# Minibinder design review: a stress-response A/B barrel protein

The surface covered by the binder lay on a stress-response A/B barrel domain-containing protein from Bacteroidota. It combined a helical stretch bearing arginine, glutamine and small alanine side chains, a loop tryptophan, and neighbouring strands with several nonpolar residues.

Target sequence: MNTSASPALFVHHVLFYMPAGASAADKAMLLEGLQKLARIPSIKLAHIGTPAQTSREVIERTYAYSWLCLFDNAEQEADYQQHPIHDAFRQHYAAYWEKVVIYDALGPVMS

Starting minibinder, 76 residues: MLSEKFKYPLVFKASNERKFRRVLRELRRKGIEFEVLSAKERGNRIAFTVGVADESDIELIEEFFKGMEGVSAYRP

The predicted pose of the binder on its target:
Amino acid sequence: MNTSASPALFVHHVLFYMPAGASAADKAMLLEGLQKLARIPSIKLAHIGTPAQTSREVIERTYAYSWLCLFDNAEQEADYQQHPIHDAFRQHYAAYWEKVVIYDALGPVMS
Amino acid sequence: MLSEKFKYPLVFKASNERKFRRVLRELRRKGIEFEVLSAKERGNRIAFTVGVADESDIELIEEFFKGMEGVSAYRP
Repeated sequence: MNTSASPALFVHHVLFYMPAGASAADKAMLLEGLQKLARIPSIKLAHIGTPAQTSREVIERTYAYSWLCLFDNAEQEADYQQHPIHDAFRQHYAAYWEKVVIYDALGPVMS
Repeated sequence: MLSEKFKYPLVFKASNERKFRRVLRELRRKGIEFEVLSAKERGNRIAFTVGVADESDIELIEEFFKGMEGVSAYRP
């Protein structure tokens, strides 16, 4: 069990889906929004990704962007959710994604 | 910043203006305290954010609209 150097983590992972045939311009707009969202101070680490070049049947690959955030705890994630930058993200960029799927996880689980 | 009263946001996707108006009408009919915080139309589709006053209503709202064609609700 790693207890002395392990960060306490709340993982907030969002898969952003866009309509079939979404234009490069629409994808760029959503990316711009995510880059601004990454500036929120309570985020410990942010990763913006696209589907990897992996193809096993169990791999979900139909999203446009993967938005992965690490927080020190649930309170920091709540601060992120209520931050004015996040309000602006909803207001200005929600029209560019069609659906989201969210995985919130608490960890690390150690044994 | 969300208002102090309507501090629980929910993003809706409506397939057209009729569905958008239907969501607002149904929320009012159910007695839910809410405010439309933003709305943007792209093509026929409308993305809008509703601020809800009571957090306990969020799950009820999500379940209520779950089967309605042309409407989706998200808490991103």

Structures and binding effects alike came from a computer model, with nothing measured.

In the starting complex, Pro9, Val11 and Lys13 on binder strand 1 spanned target Arg90, Ala94 and Trp97. Strands 2 and 3 covered the region around target Gln91 and Ala95, while the binder's C-terminal end lay against Trp97. Each mutant was made from, and compared with, the best design up to that point, called the reference.

## The binder's sheet and first helix

Arg75 to Ile, in the binder's C-terminal loop, gave a large predicted loss of binding. The arginine had only grazed target Ile102, yet the mutant could not be placed reliably on the target. So marginal a contact did not explain the result, and Arg75 stayed.

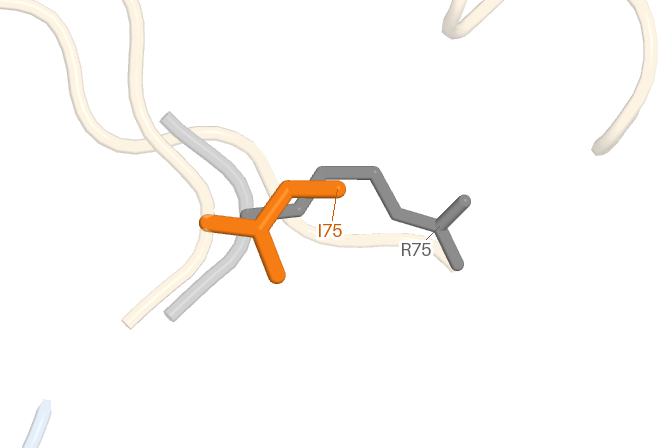
Binder Arg75 to Ile, with the old side chain gray and the new one orange; target residues, blue in close-ups, are too distant to appear here. These views use one predicted model apiece and draw its polar contacts as dashes; the text follows the consensus of the predictions, so the two can differ.

Thr49 to Asp, on binder strand 3, was predicted to diminish binding sharply. Threonine had sat just within reach of target Arg90, and the mutant had no dependable binding geometry. A nearby arginine evidently did not guarantee a welcome for an acid, perhaps because the carboxylate would lose water without finding a well-placed partner.

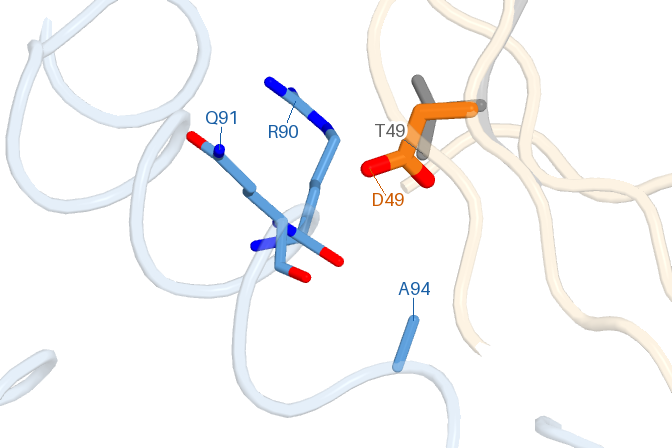
Binder Thr49 to Asp, overlaid on the reference pose, with target Arg90, Gln91 and Ala94.

The next mutant combined Ser38 to Thr on binder strand 2 with Ala47 to Asp on strand 3, and the predicted loss was large. Ser38 had rested against target Gln91 and Ala47 against target Ala95, but the new arrangement was uncertain. An aspartate would plausibly fit poorly where two methyl groups had met, although neither substitution was tested alone.

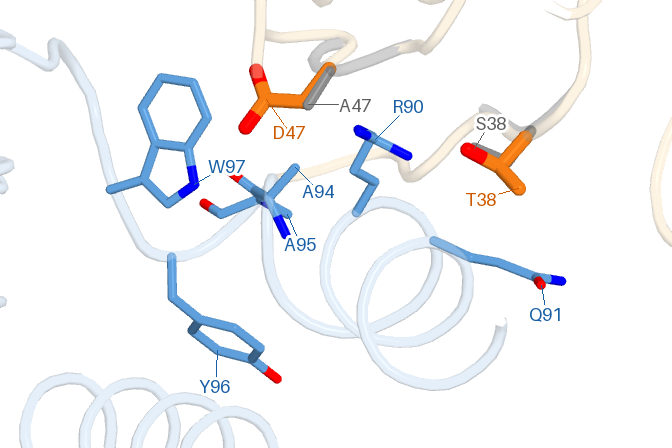
Binder Ser38 to Thr and Ala47 to Asp, overlaid on the reference pose, with target residues including Gln91, Ala94 and Ala95.

Arg22 to Glu, in binder helix 1, left predicted binding essentially unchanged. Neither side chain made a lasting contact with the target, which probably explained why a charge reversal mattered so little. The starting design remained the reference.

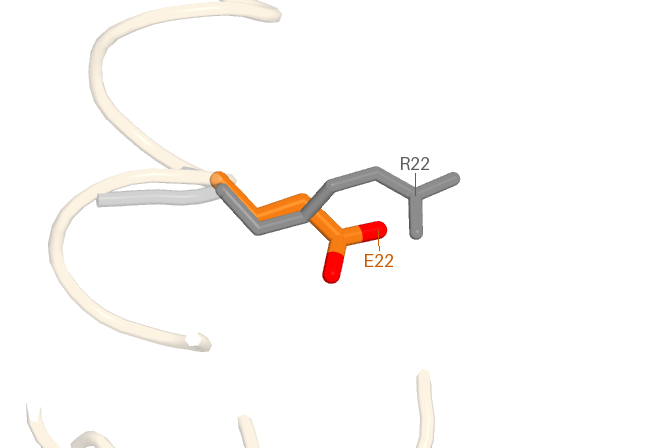
Binder Arg22 to Glu, with no target residue near enough to be drawn.

## Around target Trp97

Lys40 to His on binder strand 2, together with Pro76 to Ile at the C terminus, produced a large predicted gain. Lys40 had hydrogen-bonded to the backbone of target His92 and leaned on Ala95, whereas His40 bonded to the backbone of Gln91. Pro76 had touched only target Trp97. Ile76 reached Phe16 and Val100 as well, and its backbone formed a hydrogen bond with target Arg90.

Elsewhere, binder Leu37 came against target Gln91, while binder Ser38 and Thr49 gained hydrogen bonds to the backbones of target Gln91 and Arg90, respectively. Fuller coverage of the nonpolar patch and closer seating along the helix may both have helped, so the credit could not be divided between the substitutions. Both were carried forward in the new reference.

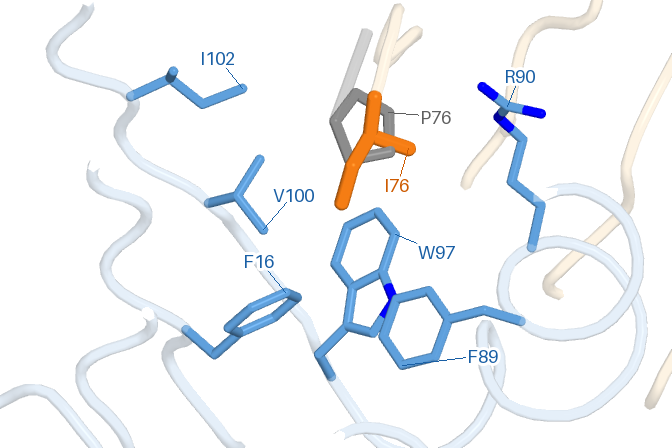
Binder Pro76 to Ile among target Phe16, Phe89, Arg90, Trp97, Val100 and Ile102.

Lys13 to Ile, on binder strand 1, was predicted to diminish binding greatly. The lysine had hydrogen-bonded to the backbones of target Ala94 and Trp97 while lying against Trp97 and Glu98. No trustworthy complex emerged for the mutant. Lysine's ammonium group can donate hydrogen bonds to backbone carbonyls, and the lack of any such donor on the isoleucine side chain was a likely cause.

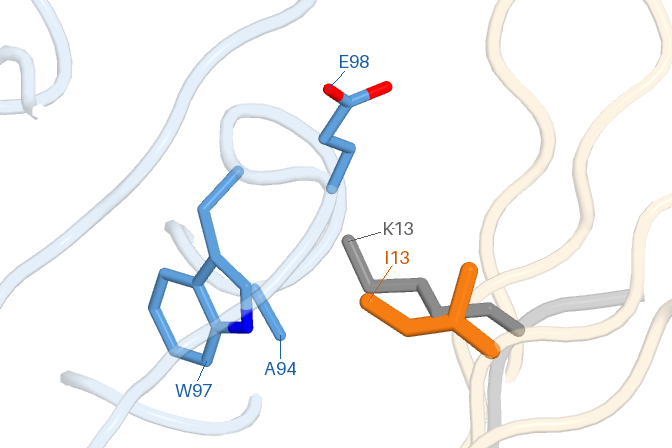
Binder Lys13 to Ile beside target Ala94, Trp97 and Glu98.

Changing the same binder residue, Lys13, to Val also brought a large predicted loss. Valine could not replace the hydrogen bonds to target Ala94 and Trp97, and the binder's placement was again unresolved. Since a smaller branched side chain offered no rescue, the missing reach and polar tip seemed a better explanation than crowding by isoleucine.

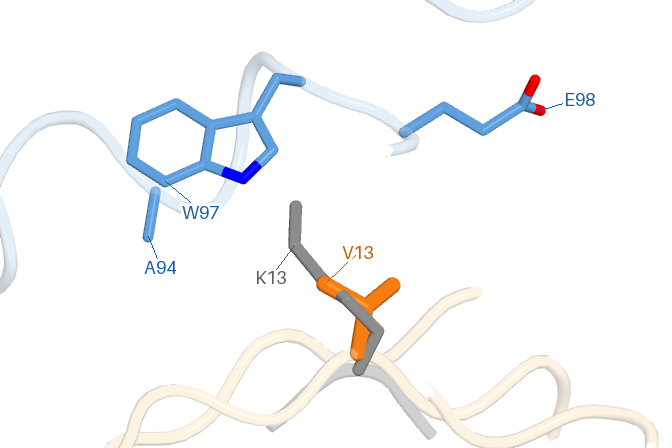
Binder Lys13 to Val beside target Ala94, Trp97 and Glu98.

Tyr74 to Ile, on binder strand 4, made no appreciable difference to predicted binding. Tyrosine had lain across target Trp97, Lys99 and Val100. Isoleucine kept only the Trp97 contact, while binder Ile76 gained packing against target Arg90. An aromatic ring thus appeared dispensable in this setting, but with no advantage to the change, the reference kept Tyr74.

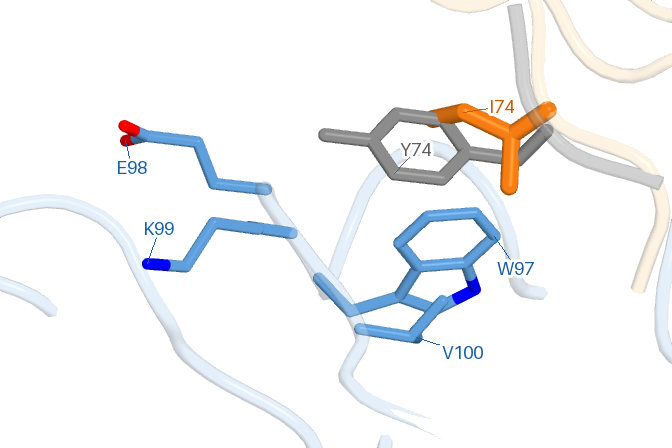
Binder Tyr74 to Ile with target Trp97, Glu98, Lys99 and Val100.

Pro9 to Phe and Lys13 to Glu, both on binder strand 1, together caused a severe predicted loss. Pro9 had rested on target Arg90, and the mutant's position was too uncertain to assign new contacts. Glutamate would present a negative charge to backbone carbonyls of target Ala94 and Trp97, where lysine had supplied a donor. That reading agreed with the other Lys13 mutants, though the bulky phenylalanine may have contributed.

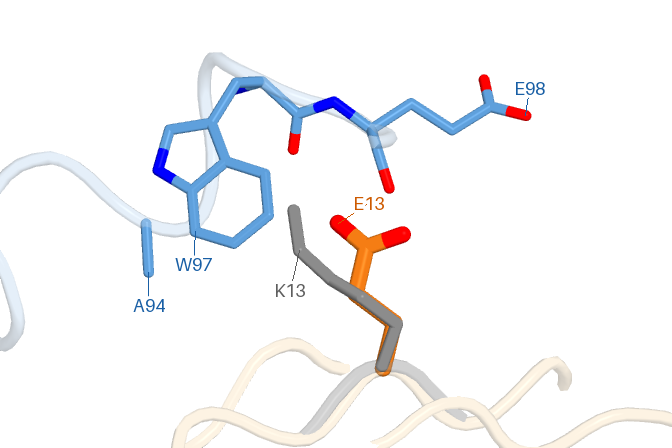
Binder Lys13 to Glu, overlaid on the reference pose, with target Ala94, Trp97 and Glu98.

## The helix at target Arg90 and Gln91

Ser38 to Asn, on binder strand 2, was predicted to diminish binding. Asparagine still touched and hydrogen-bonded to target Gln91, but serine's bond to that residue's backbone was gone. Binder Thr49 also lost its bond to the target Arg90 backbone and its packing against Gln91. New contacts from binder Met1 to target Gln91 and binder Arg45 to target Pro19 did not compensate. The longer side chain may have held the sheet away from the helix.

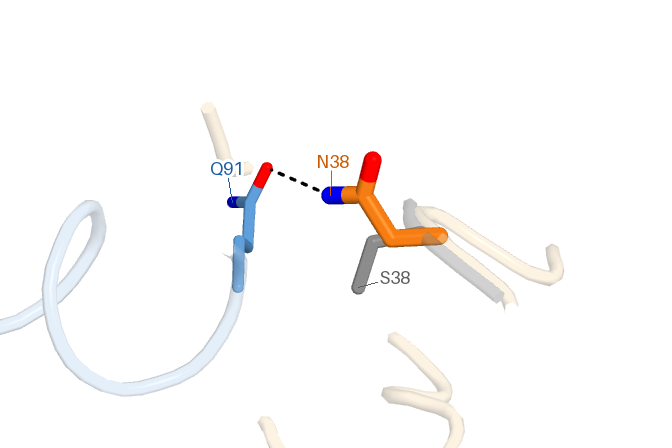
Binder Ser38 to Asn next to target Gln91.

Thr49 to Val, on binder strand 3, yielded a predicted gain. Valine gave up threonine's hydrogen bond to the target Arg90 backbone, but packed against Arg90 as well as Gln91. Binder Ile76 also settled against Arg90, and binder Tyr74 traded its packing on target Trp97 and Lys99 for a hydrogen bond to Trp97.

Valine has threonine's strand-friendly branched shape, with a methyl in place of the hydroxyl. Together with the earlier aspartate result, this suggested that the position suited nonpolar contact with the carbon portions of the target's polar side chains. The mutant became the reference.

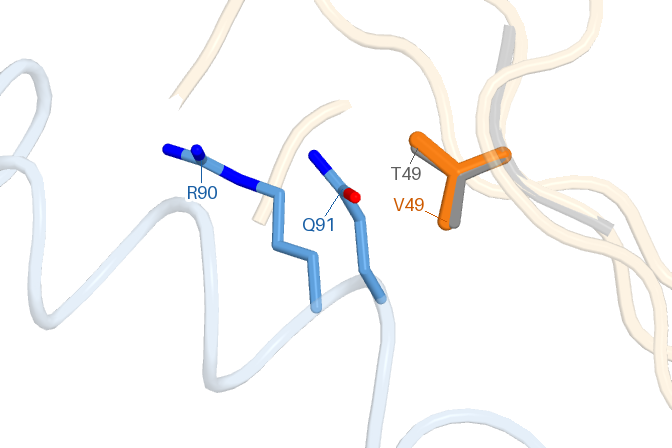
Binder Thr49 to Val with target Arg90 and Gln91.

With Leu37 to Lys on binder strand 2, predicted binding held about level. Both side chains lay against target Gln91, so lysine's methylene chain probably stood in for leucine. Leu37 was retained.

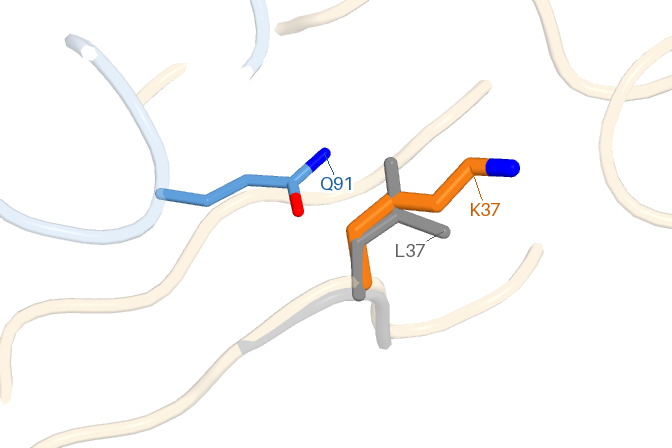
Binder Leu37 to Lys next to target Gln91.

Pairing Leu2 to His in the binder's N-terminal loop with Ser38 to Tyr on strand 2 led to a large predicted loss. Histidine did not maintain leucine's contact with target Asp87. Tyrosine still touched target Gln91 but lacked serine's hydrogen bond to its backbone. This echoed the asparagine mutant, although the change at position 2 could have shared responsibility.

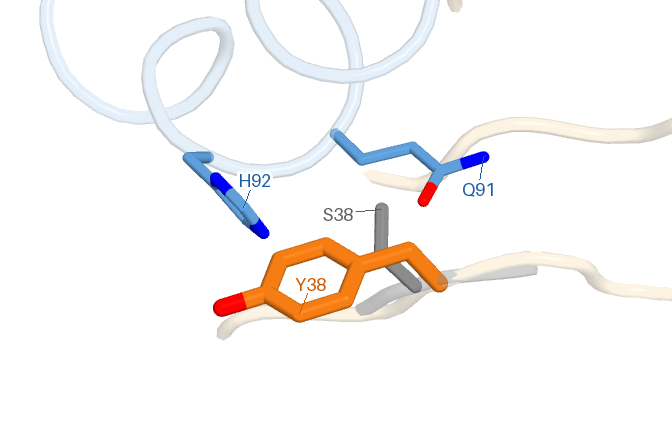
Binder Ser38 to Tyr with target Gln91 and His92.

## The flanks at target Asp26 and Val100

Leu37 to Asp and Arg42 to Glu, both on binder strand 2, were predicted to diminish binding steeply. Arg42 had formed a salt bridge with target Asp26 and lain over Ala95 and Tyr96, whereas Glu42 put a like charge near Asp26. Asp37 still touched target Gln91, but binder Ser38 lost its hold on that residue and binder Leu2 left target Asp87.

Binder Arg45 gained a salt bridge to target Glu98, and binder Tyr74 regained packing on Trp97 and Lys99, without offsetting the damage. Charge repulsion was a plausible cause, though its effect was not isolated.

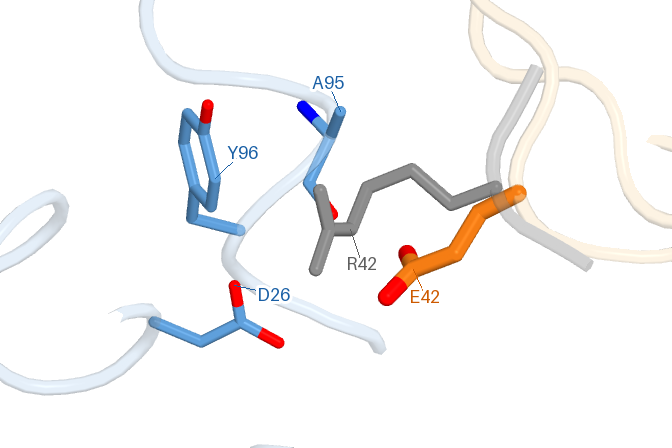
Binder Arg42 to Glu with target Asp26, Ala95 and Tyr96.

Arg42 to Ile on binder strand 2, combined with Ile76 to Met at the C terminus, gave a predicted loss. Ile42 preserved the packing against target Ala95 and Tyr96 but could not pair with Asp26. Met76 kept target Phe16, Trp97 and the hydrogen bond to Arg90, and reached Phe89, while giving up packing against Arg90 and Val100. The missing salt bridge, the altered nonpolar fit or both could have been responsible.

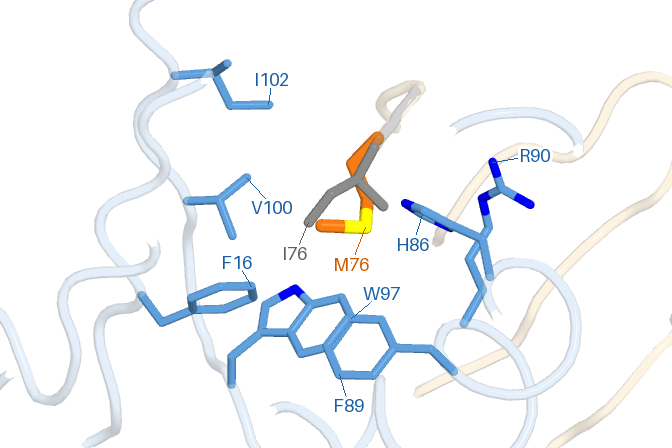
Binder Ile76 to Met among target residues including Phe16, Phe89, Arg90, Trp97 and Val100.

Tyr74 to Arg, on binder strand 4, was predicted to diminish binding. Tyrosine had hydrogen-bonded to target Trp97 and touched Val100, whereas arginine found no stable partner. Binder Ile76 also lost its packing against target Phe16, Arg90 and Val100. Since isoleucine had been tolerated in an earlier reference, position 74 seemed to need nonpolar bulk that stayed on the target, perhaps helping to seat the C terminus.

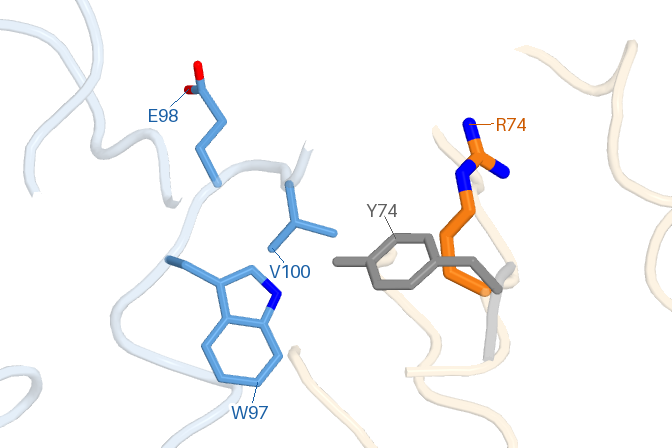
Binder Tyr74 to Arg with target Trp97, Glu98 and Val100.

## The interface as a whole

The best design carried Lys40 to His, Thr49 to Val and Pro76 to Ile. Together these were predicted to boost binding greatly over the starting design, and the interface was modelled with confidence.

Final sequence: MLSEKFKYPLVFKASNERKFRRVLRELRRKGIEFEVLSAHERGNRIAFVVGVADESDIELIEEFFKGMEGVSAYRI

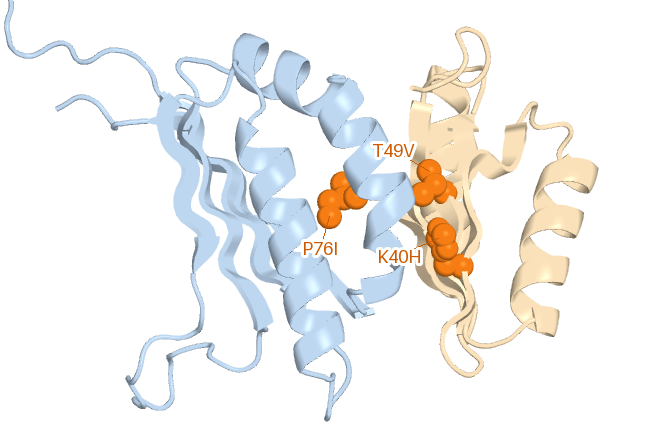
The final complex, with the target pale blue, the binder pale orange and the side chains that differ from the start as orange spheres.

The predictions favored a binder that combined hydrogen bonds to the target's backbone with nonpolar packing beside them. The polar contacts came from a long donor, Lys13, reaching target Ala94 and Trp97, and from a small Ser38, with His40, at target Gln91. For packing, they favored Val49 against target Arg90 and Gln91, and Ile76 on target Phe16, Trp97 and Val100, though His40 and Ile76 were only introduced together. Binder Arg42 complemented target Asp26. Binder position 74 accepted tyrosine or isoleucine, and position 37 leucine or lysine.

On the binder, the predictions argued against replacing Lys13, enlarging Ser38, or introducing aspartate at 49, arginine at 74 or, for unclear reasons, isoleucine at 75. Acidic residues at 37, 42 and 47 were also disfavored, on the less certain evidence of paired substitutions.